Designing a minibinder against a Mailhella heme-binding protein

The target is a heme-binding protein from Mailhella, or possibly one domain of it. The site lies on helices near the two ends of its sequence, where a hydrophobic patch is bordered by charged residues.

Target sequence: MIEQAKVLLALQAAAGLAGEGAPVAVCVTDEHGFLLGFTQMDGCNSHLFLMATAKARTASRMGVSTSQFHARLVREQLTLADFNEESFTSVSGGVPVRDAGGRLLGAVAVSGRRPEEDEELALSLAEMLASHR

Starting binder, 76 residues: SLSFAEFVSLVNEALRRYGKNASEALREVFKKAKEDLNDLEKELYRLAARFLIRKYARRKGFSAEELERILEEVFA

Backbone model:
Amino acid sequence: MIEQAKVLLALQAAAGLAGEGAPVAVCVTDEHGFLLGFTQMDGCNSHLFLMATAKARTASRMGVSTSQFHARLVREQLTLADFNEESFTSVSGGVPVRDAGGRLLGAVAVSGRRPEEDEELALSLAEMLASHR
Amino acid sequence: SLSFAEFVSLVNEALRRYGKNASEALREVFKKAKEDLNDLEKELYRLAARFLIRKYARRKGFSAEELERILEEVFA
């Protein structure tokens, strides 16, 4: 499980790292997709909460980034419905958090900007959440 | 010592002012920030700066390699 202290530090850092631009929402989950922490910049709409949580849930339960999941759907000619999960998404911005041994610790997701920008920030936050002391 | 917000601001300002030529400015910011940080804080500051460098370099169309080298050197 991701340490709460790291969750709080990553969430606190997120707004500064995102910088100026459209507001973002950030969701961190455990390895089961249950919420460990959430933050959003002022001005986020409720859809961003739903998207960030769906991205983190997808990444944690599938064990891959939502962009990798998208590539799988395309490659295997599948749709989200084939996975029988109501709140999955293949929009980039959700990434798994793994320890040095590759063990899944949870996931982090960003929503609110372009998908590639959301994923870039999520990857950086994932490294912070996975960092060893 | 620099707070995380101050560190982010100084890194962004160095990048804005000097662009691909920000090596010396960033080195001074990194050295100042590293003072009095514990190991977790050092790692978080390092990863934050790496993100900011990569983002800026991509936006401006130059290679981040030299600036990242300076970052890794100071935080080693």
């Amino acid at each position: 499980m991701i340490e709460q202290a790291k969750v709080l530090l990553a969430l606190q850092a997120a707004a500064g790292l995102a910088g100026e631009g459209a507001p973002v929402a950030v969701c961190v989950t455990d390895e089961h997709g249950f919420l460990l922490g959430f933050t959003q910049m002022d001005g986020c709409n409720s859809h961003l909460f739903l998207m960030a949580t769906a991205k983190a849930r997808t990444a944690s339960r599938m064990g891959v980034s939502t962009s990798q999941f998208h590539a799988r759907l395309v490659r295997e000619q599948l749709t989200l419905a084939d996975f029988n999960e109501e709140s999955f998404t293949s929009v980039s911005g959700g990434v798994p958090v793994r320890d040095a041994g590759g063990r899944l610790l949870g996931a982090v997701a960003v929503s609110g900007r372009r998908p590639e920008e959301d994923e870039e920030l999520a990857l950086s936050l994932a490294e912070m959440l996975a960092s060893h002391r | 010592s620099l707070s995380f917000a101050e560190f982010v601001s100084l890194v962004n300002e160095a990048l804005r002012r000097y662009g691909k030529n920000a090596s010396e400015a960033l080195r001074e910011v990194f050295k100042k920030a590293k003072e009095d940080l514990n190991d977790l804080e050092k790692e978080l500051y390092r990863l934050a700066a790496r993100f900011l460098i990569r983002k800026y370099a991509r936006r401006k169309g130059f290679s981040a390699e030299e600036l990242e080298r300076i970052l890794e050197e100071v935080f080693a």

All structures and binding effects here are model predictions, and experiments might show something different.

The binder uses mainly its third helix, where every edit sits unless stated otherwise. Edited residues belong to the binder, and the residues they touch belong to the target.

Binder F51 rests on target L17, E120, L121 and S124, while binder R58 forms a salt bridge with E120. Should you prioritize F51->E + R58->F when choosing binders to make?

Result: No, predicted binding falls, and the variant has no reliable placement. Putting an acid near E120 while removing its positive partner may be the cause.

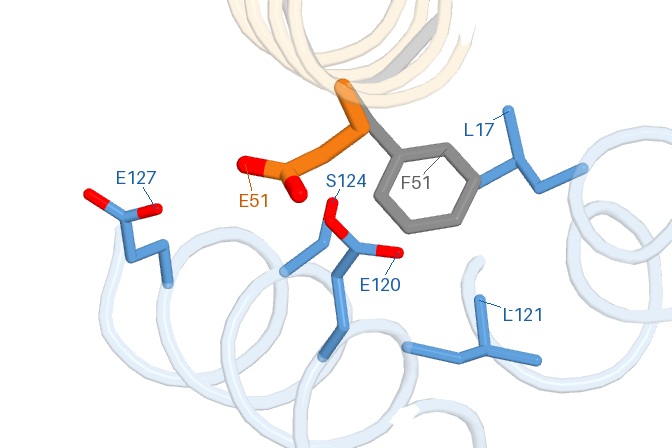
F51->E, overlaid on the earlier pose near target L17, E120, L121, S124 and E127, with the old side chain gray, the new one orange and target residues blue. These views use one predicted model apiece and draw its polar contacts as dashes; the text follows the consensus of the predictions, so the two can differ.

Binder L40 only grazes K6, L9 and S131. Would L40->I be preferred over the best design so far?

Result: No, neither is predicted to bind better, so leucine stays. I40 meets target R133, apparently to little effect.

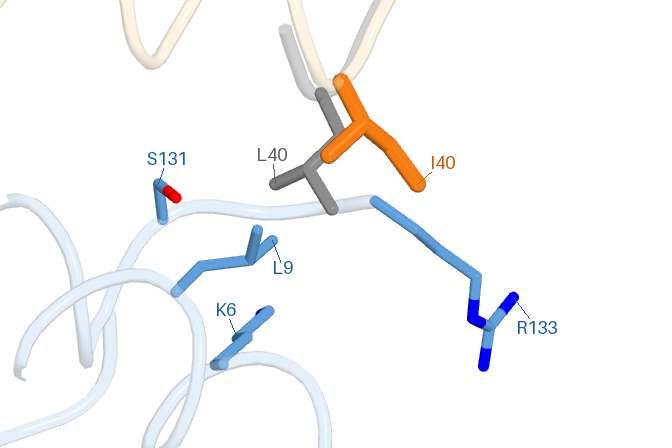
L40->I beside target K6, L9, S131 and R133.

Binder A48 lies against L17. Is A48->L likely to gain or lose affinity?

Result: It is predicted to lose affinity, and its bound position is uncertain. Leucine's branched bulk may fit poorly in these surroundings.

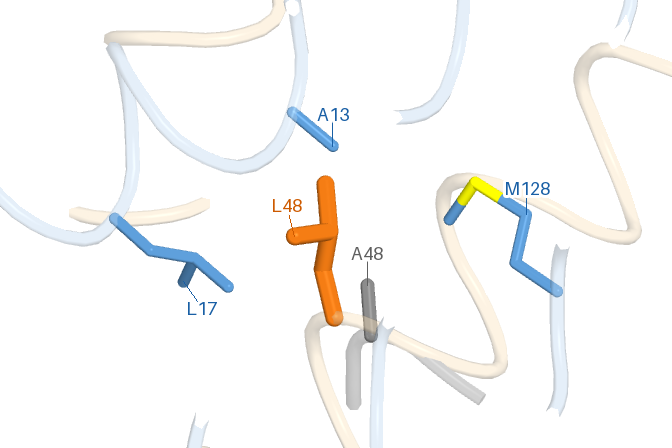
A48->L beside target A13, L17 and M128.

Binder D39 has no steady target partner, while A48 touches L17. Would switching to D39->L + A48->V improve the design?

Result: No, it is a predicted setback. No clear binding mode emerges, and either edit could be responsible.

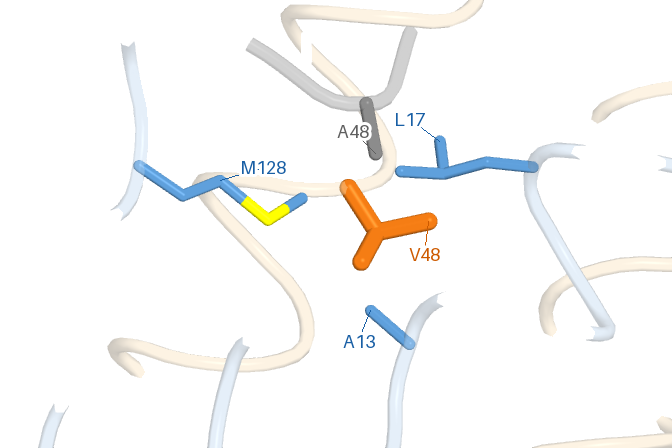
A48->V beside target A13, L17 and M128.

Binder L47 contacts E127 and M128, and K55 hydrogen-bonds to the backbone of A18 near the similarly charged R113. Does L47->R + K55->L make a tighter or a looser binder?

Result: Looser, as modelled, with no dependable pose. Losing a hydrophobic contact and a hydrogen bond may outweigh any relief of repulsion.

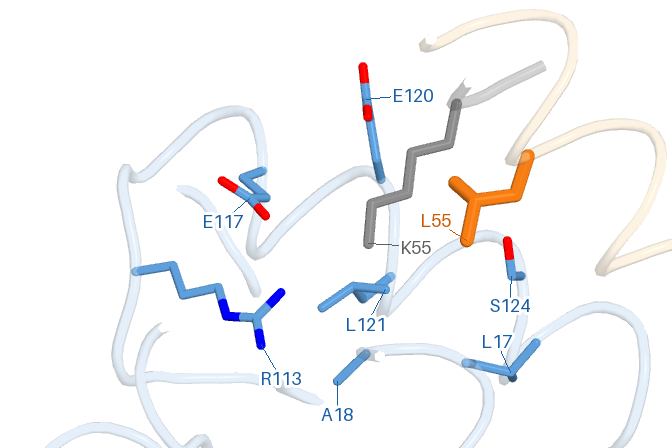
K55->L among target L17, A18, R113, E117, E120, L121 and S124.

Binder D39 lacks a stable contact, whereas R58 pairs with E120. What is the expected outcome of D39->E + R58->W?

Result: Probably diminished binding, with the placement unresolved. Both variants that replace R58 fare worse, suggesting that its salt bridge matters, though neither isolates it.

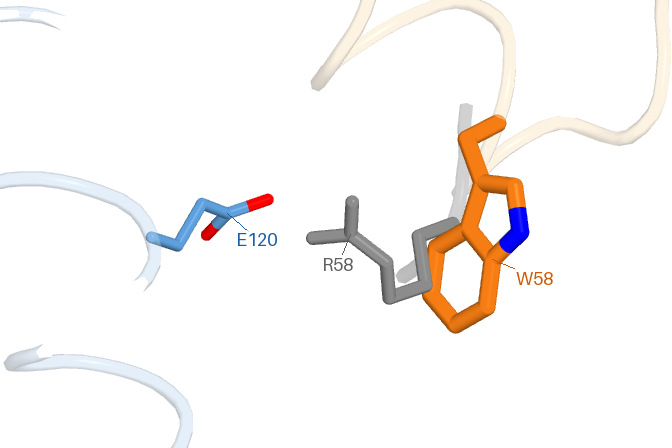
R58->W beside target E120.

Binder L52 leans on L17. Does L52->I deserve priority?

Result: No, computed binding falls, and no trustworthy pose remains. Isoleucine is similarly hydrophobic, but branching next to the backbone may suit this helical position less well.

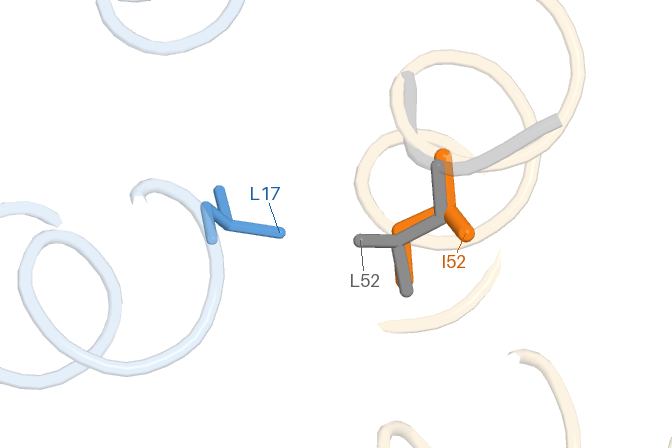
L52->I beside target L17.

Would L52->Q, at the same contact with L17, be preferred over the best design so far?

Result: No, the existing design is predicted to bind better. The variant cannot be placed with confidence, perhaps because a polar amide covers L17 poorly.

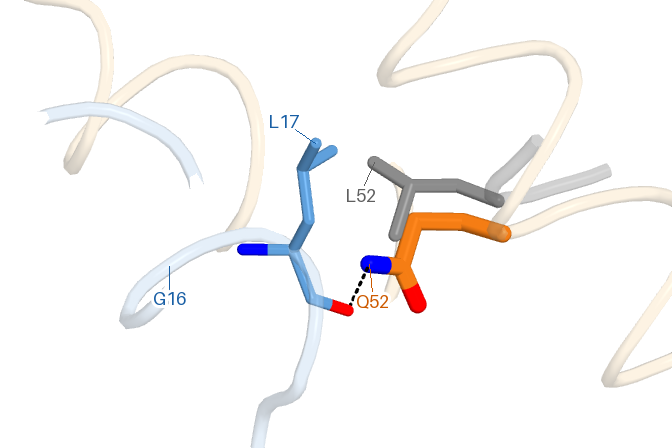
L52->Q beside target G16 and L17.

Binder L44 sits against L9 and M128, and A48 against L17. Is L44->V + A48->Y likely to gain or lose affinity?

Result: A loss is predicted, without a settled interface. A rigid ring at 48 may be hard to accommodate, but the shorter residue at 44 could also contribute.

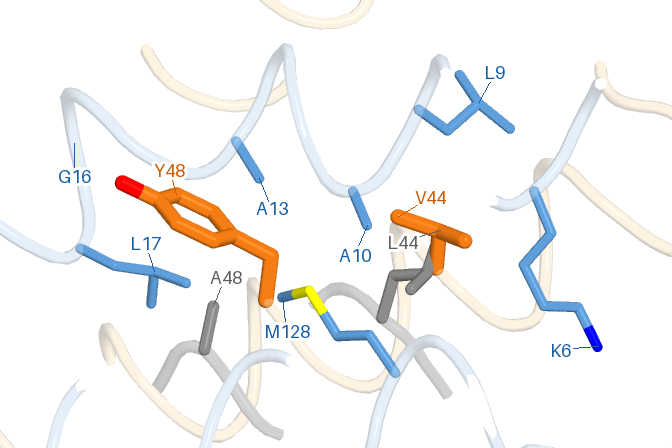
L44->V + A48->Y among target K6, L9, A10, A13, G16, L17 and M128.

Binder A48 and F51 share L17, and F51 also reaches E120, L121 and S124. Would adopting A48->M + F51->Y be an improvement?

Result: No, the prediction is a setback. The pose is too uncertain for contacts to explain why.

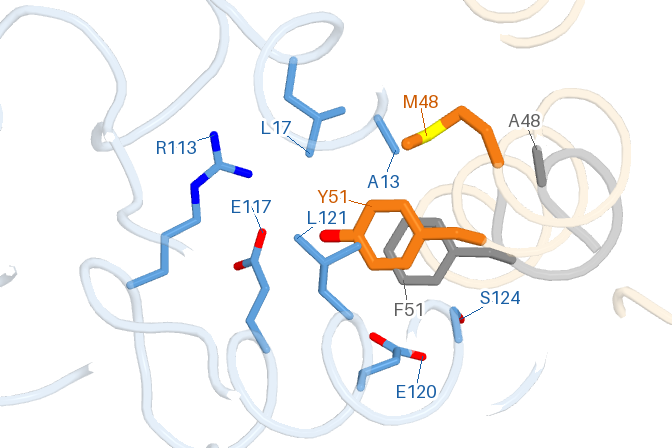
A48->M + F51->Y among target A13, L17, R113, E117, E120, L121 and S124.

A48->E replaces the binder's methyl group next to L17 with an acidic side chain. Is this variant tighter or looser?

Result: Predicted to be looser, with no convincing bound arrangement. Burying a charge against leucine is probably costly.

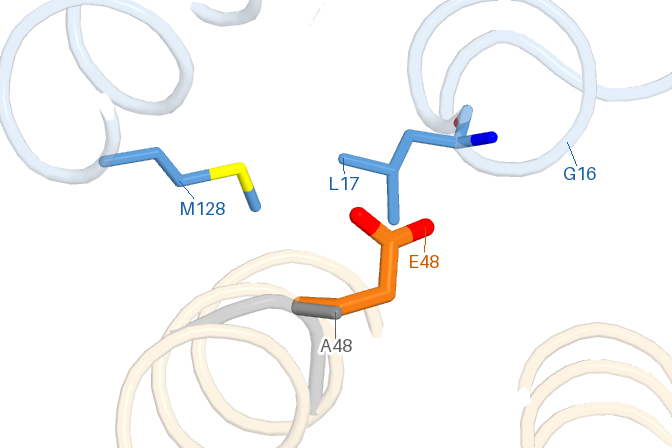
A48->E, overlaid on the earlier pose near target G16, L17 and M128.

Binder F4, in the first helix, covers A13 and L17, and L52 also touches L17. What should you expect from F4->W + L52->K?

Result: Probably diminished binding in the model, so the starting design remains the best so far. The placement is doubtful, and either the larger ring or the charge near L17 could be to blame.

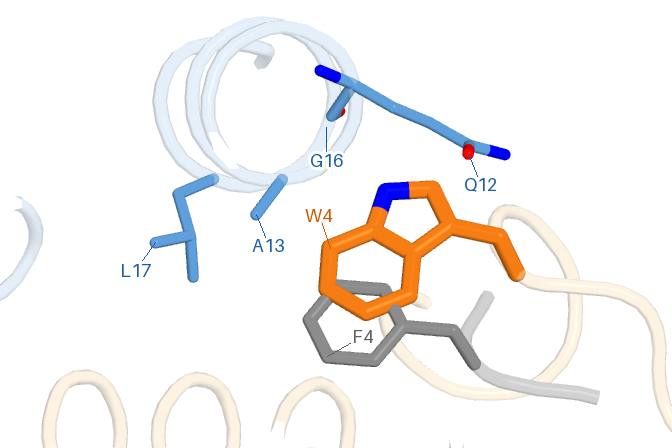
F4->W beside target Q12, A13, G16 and L17.

Binder L40 brushes K6, L9 and S131, while F51 lies across L17, E120, L121 and S124. Should you prioritize L40->Y + F51->Y?

Result: Yes, predicted binding rises, and both edits are carried forward. Y40 settles against K6, L9 and R133, and Y51 keeps the partners of F51, although binder L44 loses L9. Fuller packing at 40 is a plausible reason, but neither edit is tested alone.

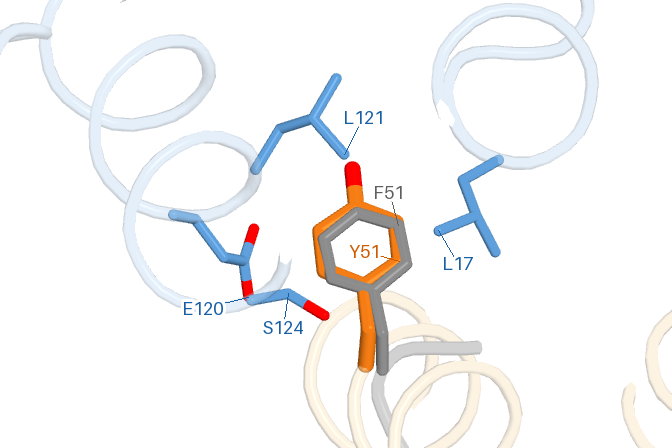
F51->Y beside target L17, E120, L121 and S124.

In this new design, binder L44 touches M128 and A48 touches L17. Would L44->V + A48->M be preferred over the best design so far?

Result: Yes, it is predicted to bind far better, and both edits are kept. V44 contacts L9 and M128, while M48 spans A13, L17 and M128. In the binder's first helix, F4 gains L9 and Q12, and V8 gains L17. In exchange, Y51 loses S124, L52 leaves L17, and K55 gives up its hydrogen bond to A18.

Each edit appeared earlier in a losing variant, so context seems to matter. Perhaps the smaller valine makes room for flexible methionine to spread across the hydrophobic patch, and the tyrosines already present may help.

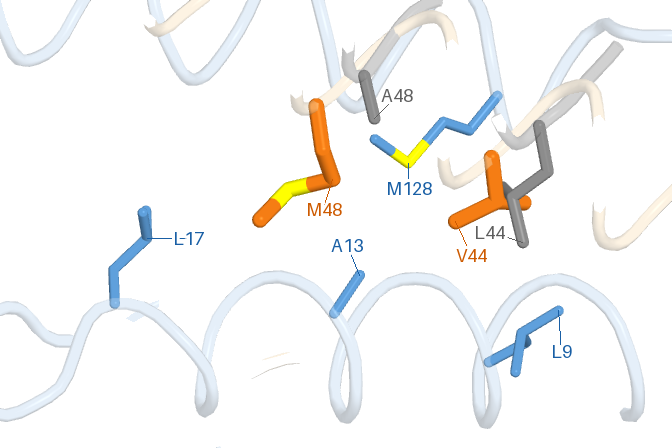
L44->V + A48->M beside target L9, A13, L17 and M128.

Binder E43 now lies against R133 and forms a salt bridge with it, but is also near the negative E127. Is E43->Q likely to gain or lose affinity?

Result: A large loss is predicted, so glutamate stays. The variant has no reliable pose. Since the side chains are similar in size, attraction to R133 probably outweighs repulsion from E127 here.

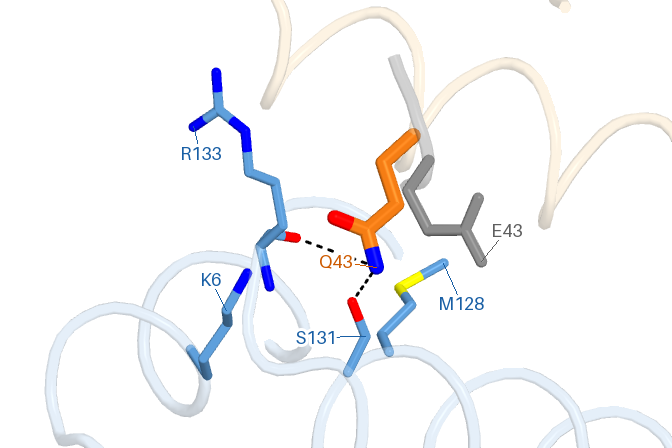
E43->Q beside target K6, M128, S131 and R133.

Binder L47 rests on E127 and M128 and makes a backbone hydrogen bond to S124. Would switching to L47->I improve the design?

Result: Yes, it is a predicted improvement and is kept. I47 fits against S124, E127 and M128. Binder D39 and R46 gain salt bridges with target R133 and E127 respectively, while E43 no longer lies against R133. The altered branching may shift the helix enough to favor these pairs.

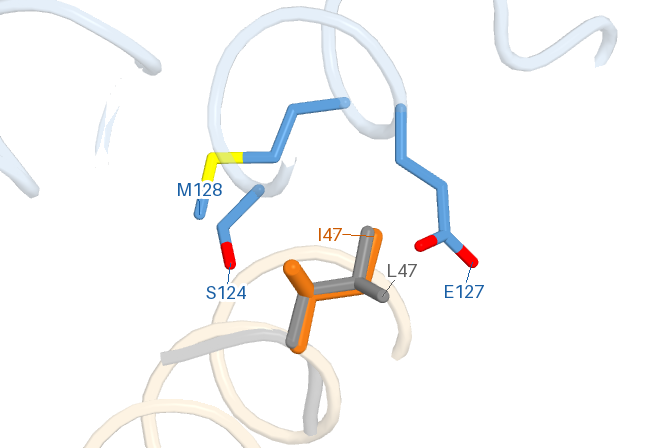
L47->I beside target S124, E127 and M128.

The overall best design carries L40->Y + L44->V + L47->I + A48->M + F51->Y. It is predicted to bind far better than the start, with a confidently modelled interface.

Final sequence: SLSFAEFVSLVNEALRRYGKNASEALREVFKKAKEDLNDYEKEVYRIMARYLIRKYARRKGFSAEELERILEEVFA

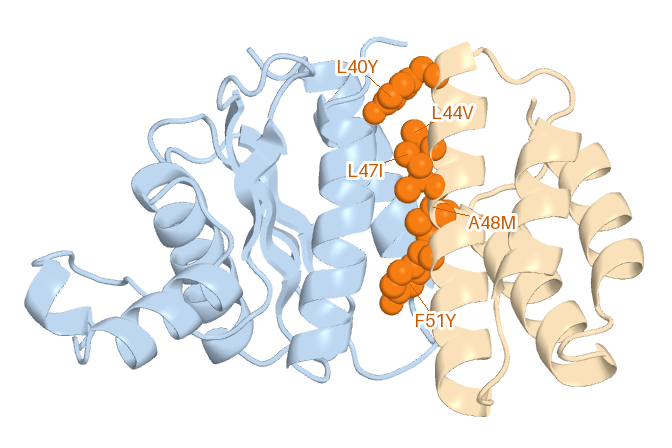
The final complex, with the target pale blue, the binder pale orange and side chains that differ from the start as orange spheres.

The predictions favor a binder that covers target L9, A13, L17 and M128 with closely fitted hydrophobic side chains. Valine at 44, isoleucine at 47 and methionine at 48 form the center, flanked by tyrosines at 40 and 51 and supported by F4 and V8. The edits at 40 and 51 succeed as a pair, as do those at 44 and 48, so they are safest kept together.

Around the rim, the predictions favor complementary charges: an acidic binder residue at 39 or 43 for target R133, binder R46 and R50 for target E127, binder K55 for target E117, and binder R58 for target E120. They argue against neutralizing E43, placing glutamate at 48, and, in the starting design, replacing L52 or enlarging A48 to leucine. Replacing K55 or R58 also looks risky, though that evidence comes only from combined edits.